# Mutations in a nanobody against interleukin-1 family member 10

The target was interleukin-1 family member 10 from muroid rodents.

Target sequence: MCSLPMARYYIIKDAHQKALYTRNGQLLLGDPDSDNYSPEKVCILPNRGLDRSKVPIFLGMQGGSCCLACVKTREGPLLQLEDVNIEDLYKGGEQTTRFTFFQRSLGSAFRLEAAACPGWFLCGPAEPQQPVQLTKESEPSTHTEFYFEMSR

Starting nanobody (VHH): EVQVVESGGGLVQPGGSLRLSCAASGFSFSSNNVLLGWYRQAPGNQHERVAIILKYGGTIYPDSVKGRFTISRDNAKNTGYLQMNSLKSEDTAVYYCATFVVSGLKPPAEYWGQGTQVTVSS

Modelled complex:
């Protein structure tokens, strides 16, 4: 789907080996051994408009045809998959903040901080069958730790 | 002009049910990337997010209402709903519908209703 040579594809897993996947327009974590899903090959491209030392990235699903977004509201941020091609974000510049996550190193894992809402991190659900959400980080948590496994 | 209007509130006994409606005008759920949420506020408390429904139908609930409340939407009618079952006295609050219209790369627009009172008397 995404033809840009800078694009890299990853299987993204939590500390319990559950992989990110999409279903019904939501981002979920699933057991690779469960039937009825395939792990998402997440398309990653850098946000070239921001300081590279913060590792600003876009996260594309379904070959980059929809992208993860943090929608800032007065009552807190919401996580959504939007029908935006990741290549257009890569080319588009300044108005891409809601699609940008900072890939923060934590040992061998990473945390994904929403650029639109600093201090908020991608968080796996505490209960099964709940979508991945954002949480305000005040203490270290294994629910915010993700492992990136390169895929072609 | 954009409007968001709630209806369906009222007085109900514990264990009862209510269905709230949220009618939006001035934009189309079908033509836009619209997130719809229900929020509540009891006197002396902060707003609490009660339910969110995403454009594609995914839903999010806090533990306090999970299994009892169901959010839904009818994009053709520009309307959202909150079915509230097994109501408890702690559910007493003003309930607000909010829509978040996300368009392309622009910042989202937020439209809130004026609220509808739900009272669960024990």
């Amino acid at each position: 789907m995404c033809s840009l040579p800078m694009a890299r594809y990853y299987i993204i897993k939590d500390a319990h080996q559950k992989a990110l996947y999409t279903r019904n327009g939501q981002l979920l974590l699933g057991d690779p051994d469960s039937d009825n899903y395939s792990p998402e090959k997440v398309c990653i491209l850098p946000n070239r408009g921001l300081d590279r030392s913060k590792v600003p990235i876009f996260l594309g699903m379904q070959g980059g045809s929809c992208c993860l977004a943090c929608v800032k509201t007065r009552e807190g941020p919401l996580l959504q998959l939007e029908d935006v091609n990741i290549e257009d974000l890569y080319k588009g510049g300044e108005q891409t903040t809601r699609f940008t996550f900072f890939q923060r190193s934590l040992g061998s894992a990473f945390r994904l901080e929403a650029a639109a809402c600093p201090g908020w991190f991608l968080c796996g659900p505490a209960e099964p069958q709940q979508p991945v959400q954002l949480t305000k980080e005040s203490e270290p948590s294994t629910h915010t730790e993700f492992y990136f496994e390169m895929s072609r | 002009e954009v409007q968001v209007v709630e209806s369906g509130g009222g007085l109900v006994q514990p264990g009862g049910s209510l269905r709230l409606s949220c009618a939006a005008s001035g934009f189309s759920f079908s033509s836009n990337n619209v997130l719809l949420g229900w929020y509540r506020q009891a006197p002396g408390n902060q707003h609490e997010r009660v339910a969110i429904i995403l454009k594609y139908g995914g839903t999010i609930y806090p533990d306090s209402v999970k299994g009892r409340f169901t959010i839904s939407r009818d994009n053709a009618k520009n309307t959202g709903y909150l079915q509230m079952n097994s109501l408890k006295s702690e559910d007493t609050a003003v309930y607000y519908c909010a829509t978040f219209v996300v368009s392309g790369l622009k910042p989202p627009a937020e439209y809130w209703g004026q609220g509808t009172q739900v009272t669960v008397s024990s």

All structures and binding effects here were computed rather than measured, and they may be mistaken. Numbering runs sequentially along each chain, not by an antibody scheme, and residues belong to the binder unless marked as the target's.

The starting design used all three binding loops. In CDR1, Asn33 hydrogen-bonded to target Gln80, and Leu35 lay against target Leu78 and Gln80. In CDR2, Lys55 formed a salt bridge with target Asp83. CDR3 covered target Val71, Thr73, Arg74, Gln95 and Arg98, while framework side chains surrounded target Glu75.

Candidate 1. The first mutation was threonine in place of Val102, and predicted binding improved greatly. Valine had rested against target Val71 and Arg98. Threonine stayed against the arginine and added a hydrogen bond to target Glu82. It resembles valine in shape but carries a hydroxyl, which probably suited these polar surroundings. This design became the running best.

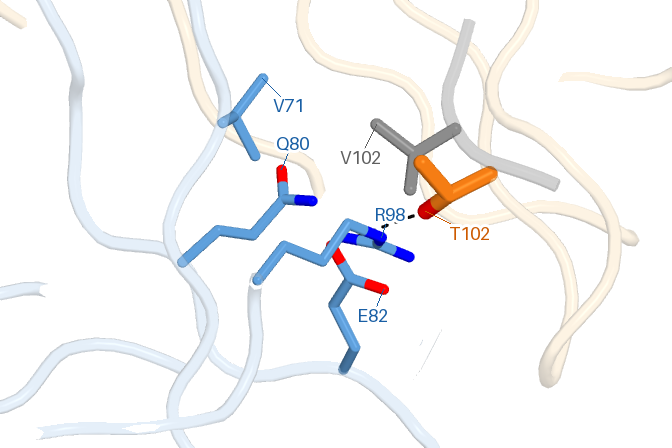
Threonine in place of Val102, with the old side chain gray, the new one orange, and target Val71, Gln80, Glu82 and Arg98 blue. These views use one predicted model apiece and draw its polar contacts as dashes; the text follows the consensus of the predictions, so the two can differ.

Candidate 2. With aspartate in place of Lys55, computed affinity fell far below that of the running best. Lysine had paired with target Asp83, so reversing its charge probably turned attraction into repulsion. The variant could not be placed reliably on the target, leaving its contacts unknown.

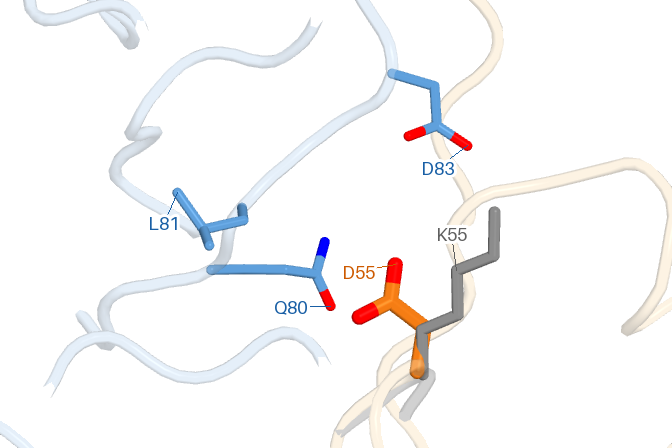
Aspartate in place of Lys55, overlaid on the earlier pose beside target Gln80, Leu81 and Asp83.

Candidate 3. The variant with tryptophan in place of Leu35 was expected to bind more weakly than the running best. Tryptophan kept leucine's contacts with target Val71 and Leu78 and reached target Gln80, but Arg49 and Ile52 came away from target Leu78. The large ring may have crowded its neighbours.

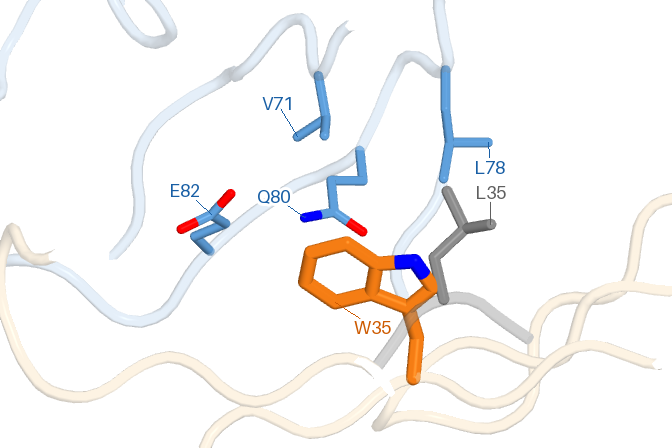
Tryptophan in place of Leu35, with target Val71, Leu78, Gln80 and Glu82.

Candidate 4. Next came histidine in place of Thr102, and predicted binding worsened sharply. Histidine touched target Val71, Glu82 and Arg98 without making threonine's hydrogen bond. Leu35 also left target Val71 and Leu78, and Phe100 left target Thr73, suggesting that the ring disturbed nearby packing without adequate compensation.

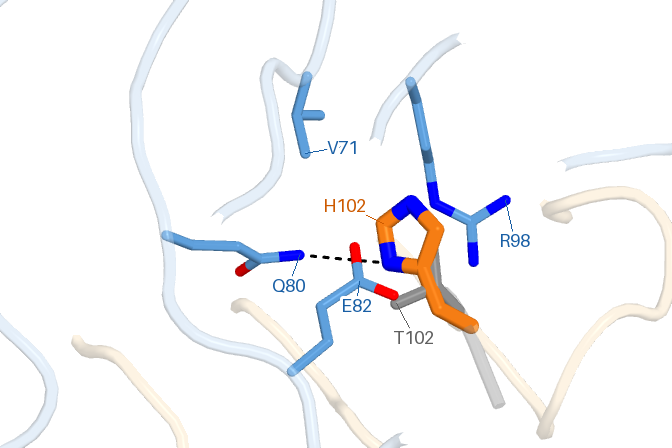
Histidine in place of Thr102, with target Val71, Gln80, Glu82 and Arg98.

Candidate 5. With histidine in place of Pro107 in CDR3, modelled affinity decreased relative to the running best. Proline had only grazed target Gln95, whereas histidine settled against it, so the contacts did not explain the decline. Proline's rigidity may have helped shape the loop.

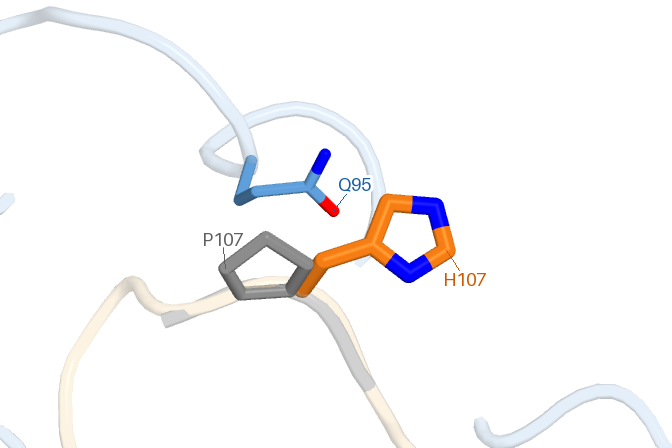
Histidine in place of Pro107, with target Gln95.

Candidate 6. The variant carrying proline in place of Asn33 was predicted to bind much more weakly than the running best. Asparagine had lain against target Glu82, while proline made no lasting contact. New backbone hydrogen bonds from CDR3 to target Arg98 did not compensate. Proline restricts the backbone and lacks an amide hydrogen, so it may have distorted CDR1.

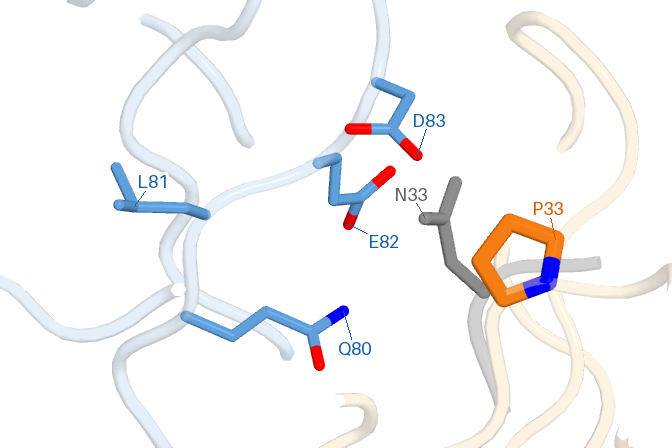
Proline in place of Asn33, with target Gln80, Leu81, Glu82 and Asp83.

Candidate 7. Two CDR2 mutations came together, asparagine in place of Tyr56 and lysine in place of Ile60, and predicted binding worsened greatly. Tyrosine had covered target Asn24 and Gly25 and hydrogen-bonded to target Asp83. Asparagine held only the glycine, bonding to its backbone. Lysine leaned on target Leu78, which isoleucine had scarcely reached. Losing the tyrosine was a plausible cost, but neither mutation was tested alone.

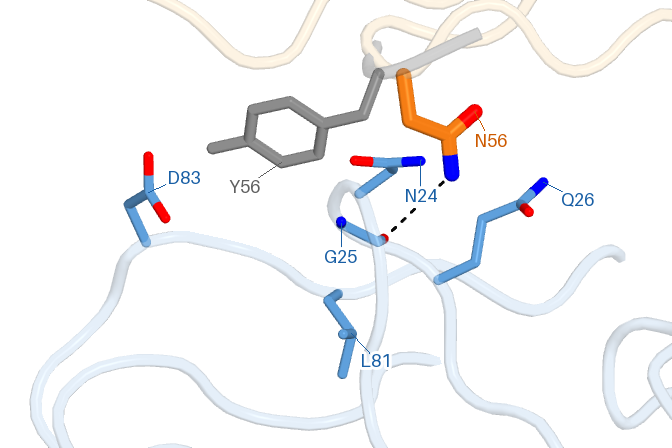
Asparagine in place of Tyr56, with target Asn24, Gly25, Gln26 and Asp83.

Candidate 8. With aspartate in place of Thr102, computed affinity dropped far below that of the running best. No dependable bound arrangement emerged. Threonine had hydrogen-bonded to target Glu82, which would probably repel another carboxylate despite target Arg98 nearby.

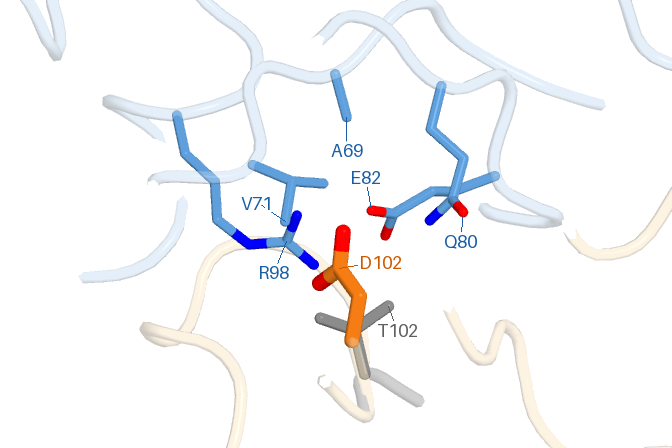
Aspartate in place of Thr102, overlaid on the earlier pose beside target Val71, Gln80, Glu82 and Arg98.

Candidate 9. The variant combining tyrosine in place of Thr102 with arginine in place of Leu105 was expected to bind about as well as the running best. Tyrosine lacked threonine's hydrogen bond but spread across target Val71, Gln80, Glu82 and Arg98. Arginine gave up leucine's contact with target Phe99 and merely brushed target Glu94 and Gln95. Elsewhere, Leu35 lost packing and Arg49 gained a salt bridge to target Glu75. Gains and losses may have cancelled, and the pair was not kept.

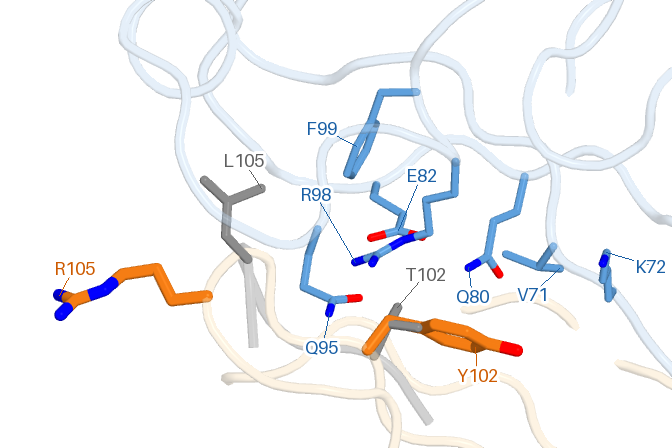
Tyrosine in place of Thr102 and arginine in place of Leu105, with target Val71, Glu82, Gln95, Arg98 and Phe99.

Candidate 10. Here the mutations were threonine in place of Phe100 and aspartate in place of Thr102, and predicted binding became far worse. The variant's position on the target was uncertain. The pair removed a ring that had covered target Val71 and Thr73, along with the hydroxyl bonded to target Glu82. Aspartate alone had already been very damaging, so the cost of losing phenylalanine could not be judged.

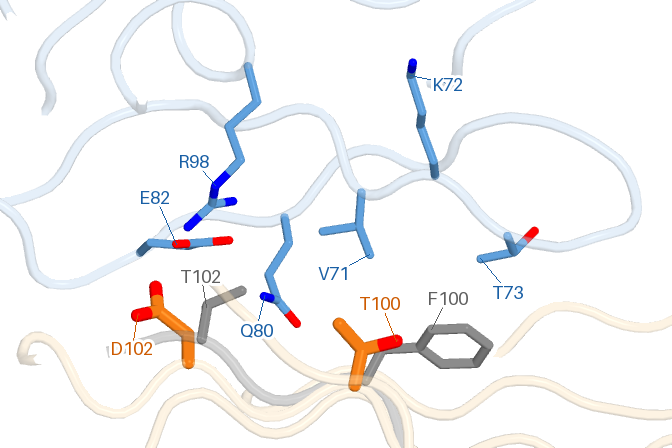
Threonine in place of Phe100 and aspartate in place of Thr102, overlaid on the earlier pose beside target Val71, Thr73, Glu82 and Arg98.

Candidate 11. With asparagine in place of Leu35 and arginine in place of Lys55, modelled affinity rose above that of the running best. Asparagine exchanged leucine's nonpolar contacts with target Val71 and Leu78 for a hydrogen bond to target Gln80, and arginine preserved the salt bridge to target Asp83. Framework Tyr39 and His47 engaged target Glu75, while Arg49 lost contacts. Better polar pairing may have helped, though neither mutation could be credited separately. Both were carried forward.

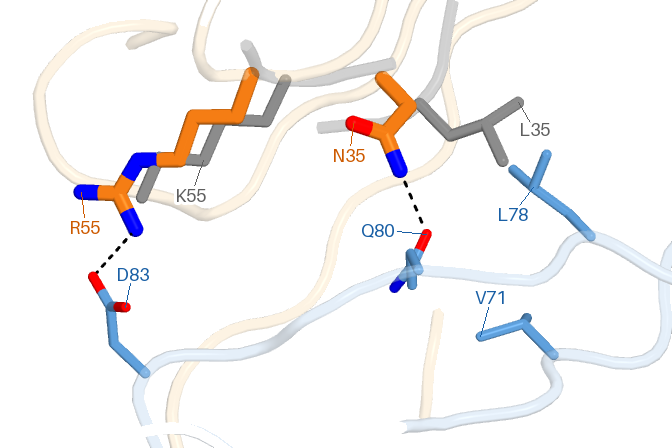
Asparagine in place of Leu35 and arginine in place of Lys55, with target Val71, Leu78, Gln80 and Asp83.

Candidate 12. The variant with arginine in place of Gly58 in CDR2 was predicted to bind far more weakly than the new running best. Glycine had made a backbone-to-backbone hydrogen bond with target Asn24. Arginine instead lay against target Gln26 and Pro131, and Tyr39 and His47 lost hold of target Glu75. The close backbone approach probably depended on glycine's small size or flexibility.

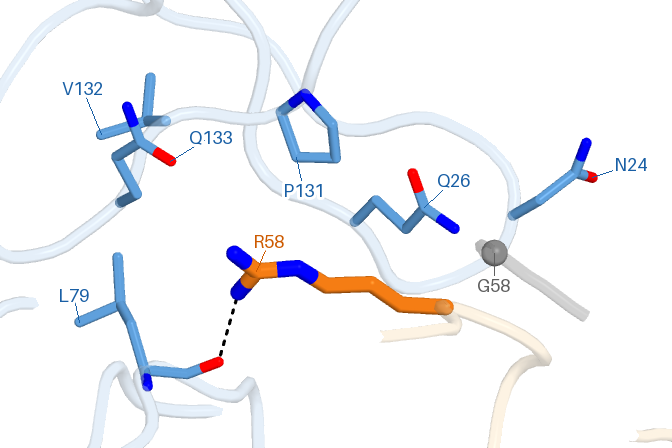
Arginine in place of Gly58, with target Asn24, Gln26 and Pro131.

Candidate 13. The next mutation was aspartate in place of Gly104 in CDR3, and predicted binding deteriorated severely. Glycine's backbone had hydrogen-bonded to target Arg98. The variant gave no trustworthy structure of the complex, so contacts could not explain the result, but the loop may have needed glycine's conformational freedom.

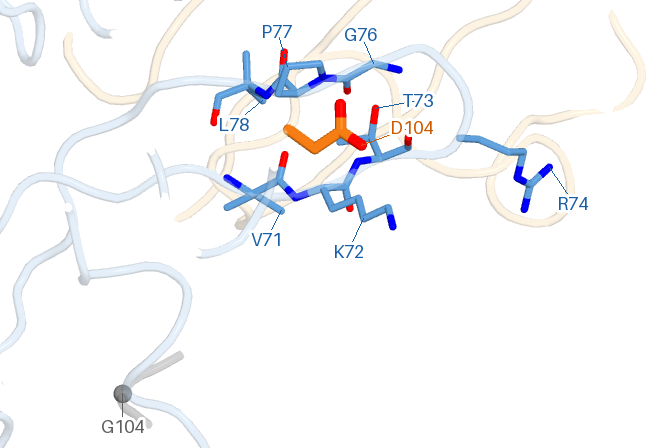
Aspartate in place of Gly104, overlaid on the earlier pose with target Val71, Thr73, Arg74 and Leu78.

Candidate 14. With tyrosine in place of Leu54 in CDR2, computed affinity increased over the running best. Tyrosine retained leucine's contact with target Gln26, reached target Gln80 and hydrogen-bonded to the backbone of target Leu79. Arg49 also bonded to the backbone of target Pro77 and Ile60 met target Pro131, although Thr102 lost its hydrogen bond to target Glu82. The longer, hydroxyl-tipped side chain apparently suited this target strand, and it was kept.

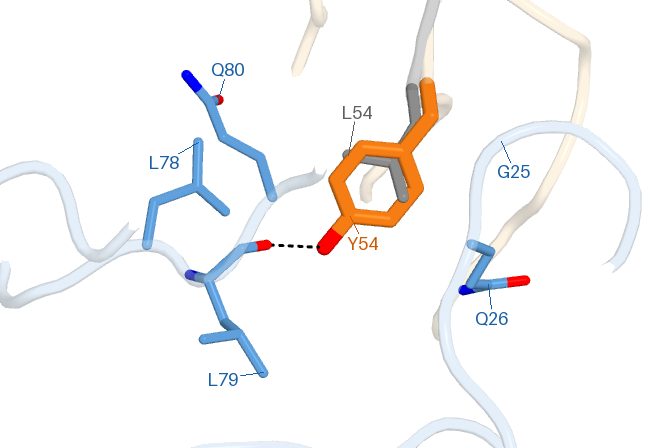
Tyrosine in place of Leu54, with target Gln26, Leu79 and Gln80.

Candidate 15. The variant with leucine in place of Asn33 and aspartate in place of Phe100 was expected to bind much more weakly than the running best. Position 33 touched the target only lightly before and after. Phenylalanine had rested on target Thr73 and Leu78, whereas aspartate just skimmed the threonine. The binder shifted, losing Asn35's bond to target Gln80 and framework packing against target Glu75. A charge on that partly nonpolar patch was a likely liability, but either mutation could have contributed.

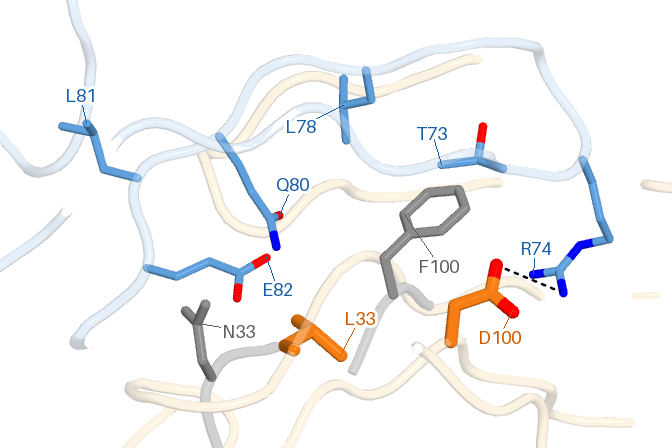
Leucine in place of Asn33 and aspartate in place of Phe100, with target Thr73, Leu78, Gln80 and Glu82.

The overall best was candidate 14, which carried Asn35, Tyr54, Arg55 and Thr102. It was predicted to bind far better than the start, and its interface was modelled with confidence.

Final sequence: EVQVVESGGGLVQPGGSLRLSCAASGFSFSSNNVNLGWYRQAPGNQHERVAIIYRYGGTIYPDSVKGRFTISRDNAKNTGYLQMNSLKSEDTAVYYCATFVTSGLKPPAEYWGQGTQVTVSS

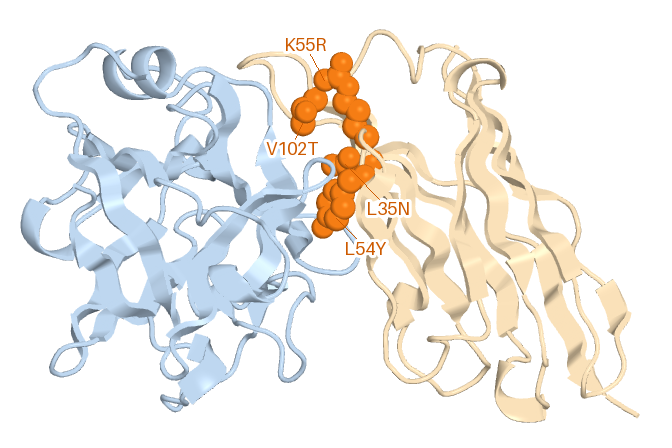
The final complex, with the target pale blue, the binder pale orange and side chains that differ from the start as orange spheres.

Against this target, the predictions favored polar partners for the target's stretch from Leu79 to Asp83. These were threonine at binder position 102, tyrosine at 54, and asparagine at 35 together with positively charged arginine at 55. The best design also kept Tyr56 against target Asn24 and Gly25, Phe100 over target Thr73 and Leu78, and framework contacts around target Glu75, though their separate contributions were not isolated. The predictions favored retaining Asn33, Gly58, Gly104 and Pro107, perhaps for loop shape. They disfavored tryptophan at 35 and histidine at 102, although tyrosine at 102 was tolerated alongside Arg105. They also weighed heavily against aspartate at 55 or 102, where it would face the target's acidic Asp83 or Glu82.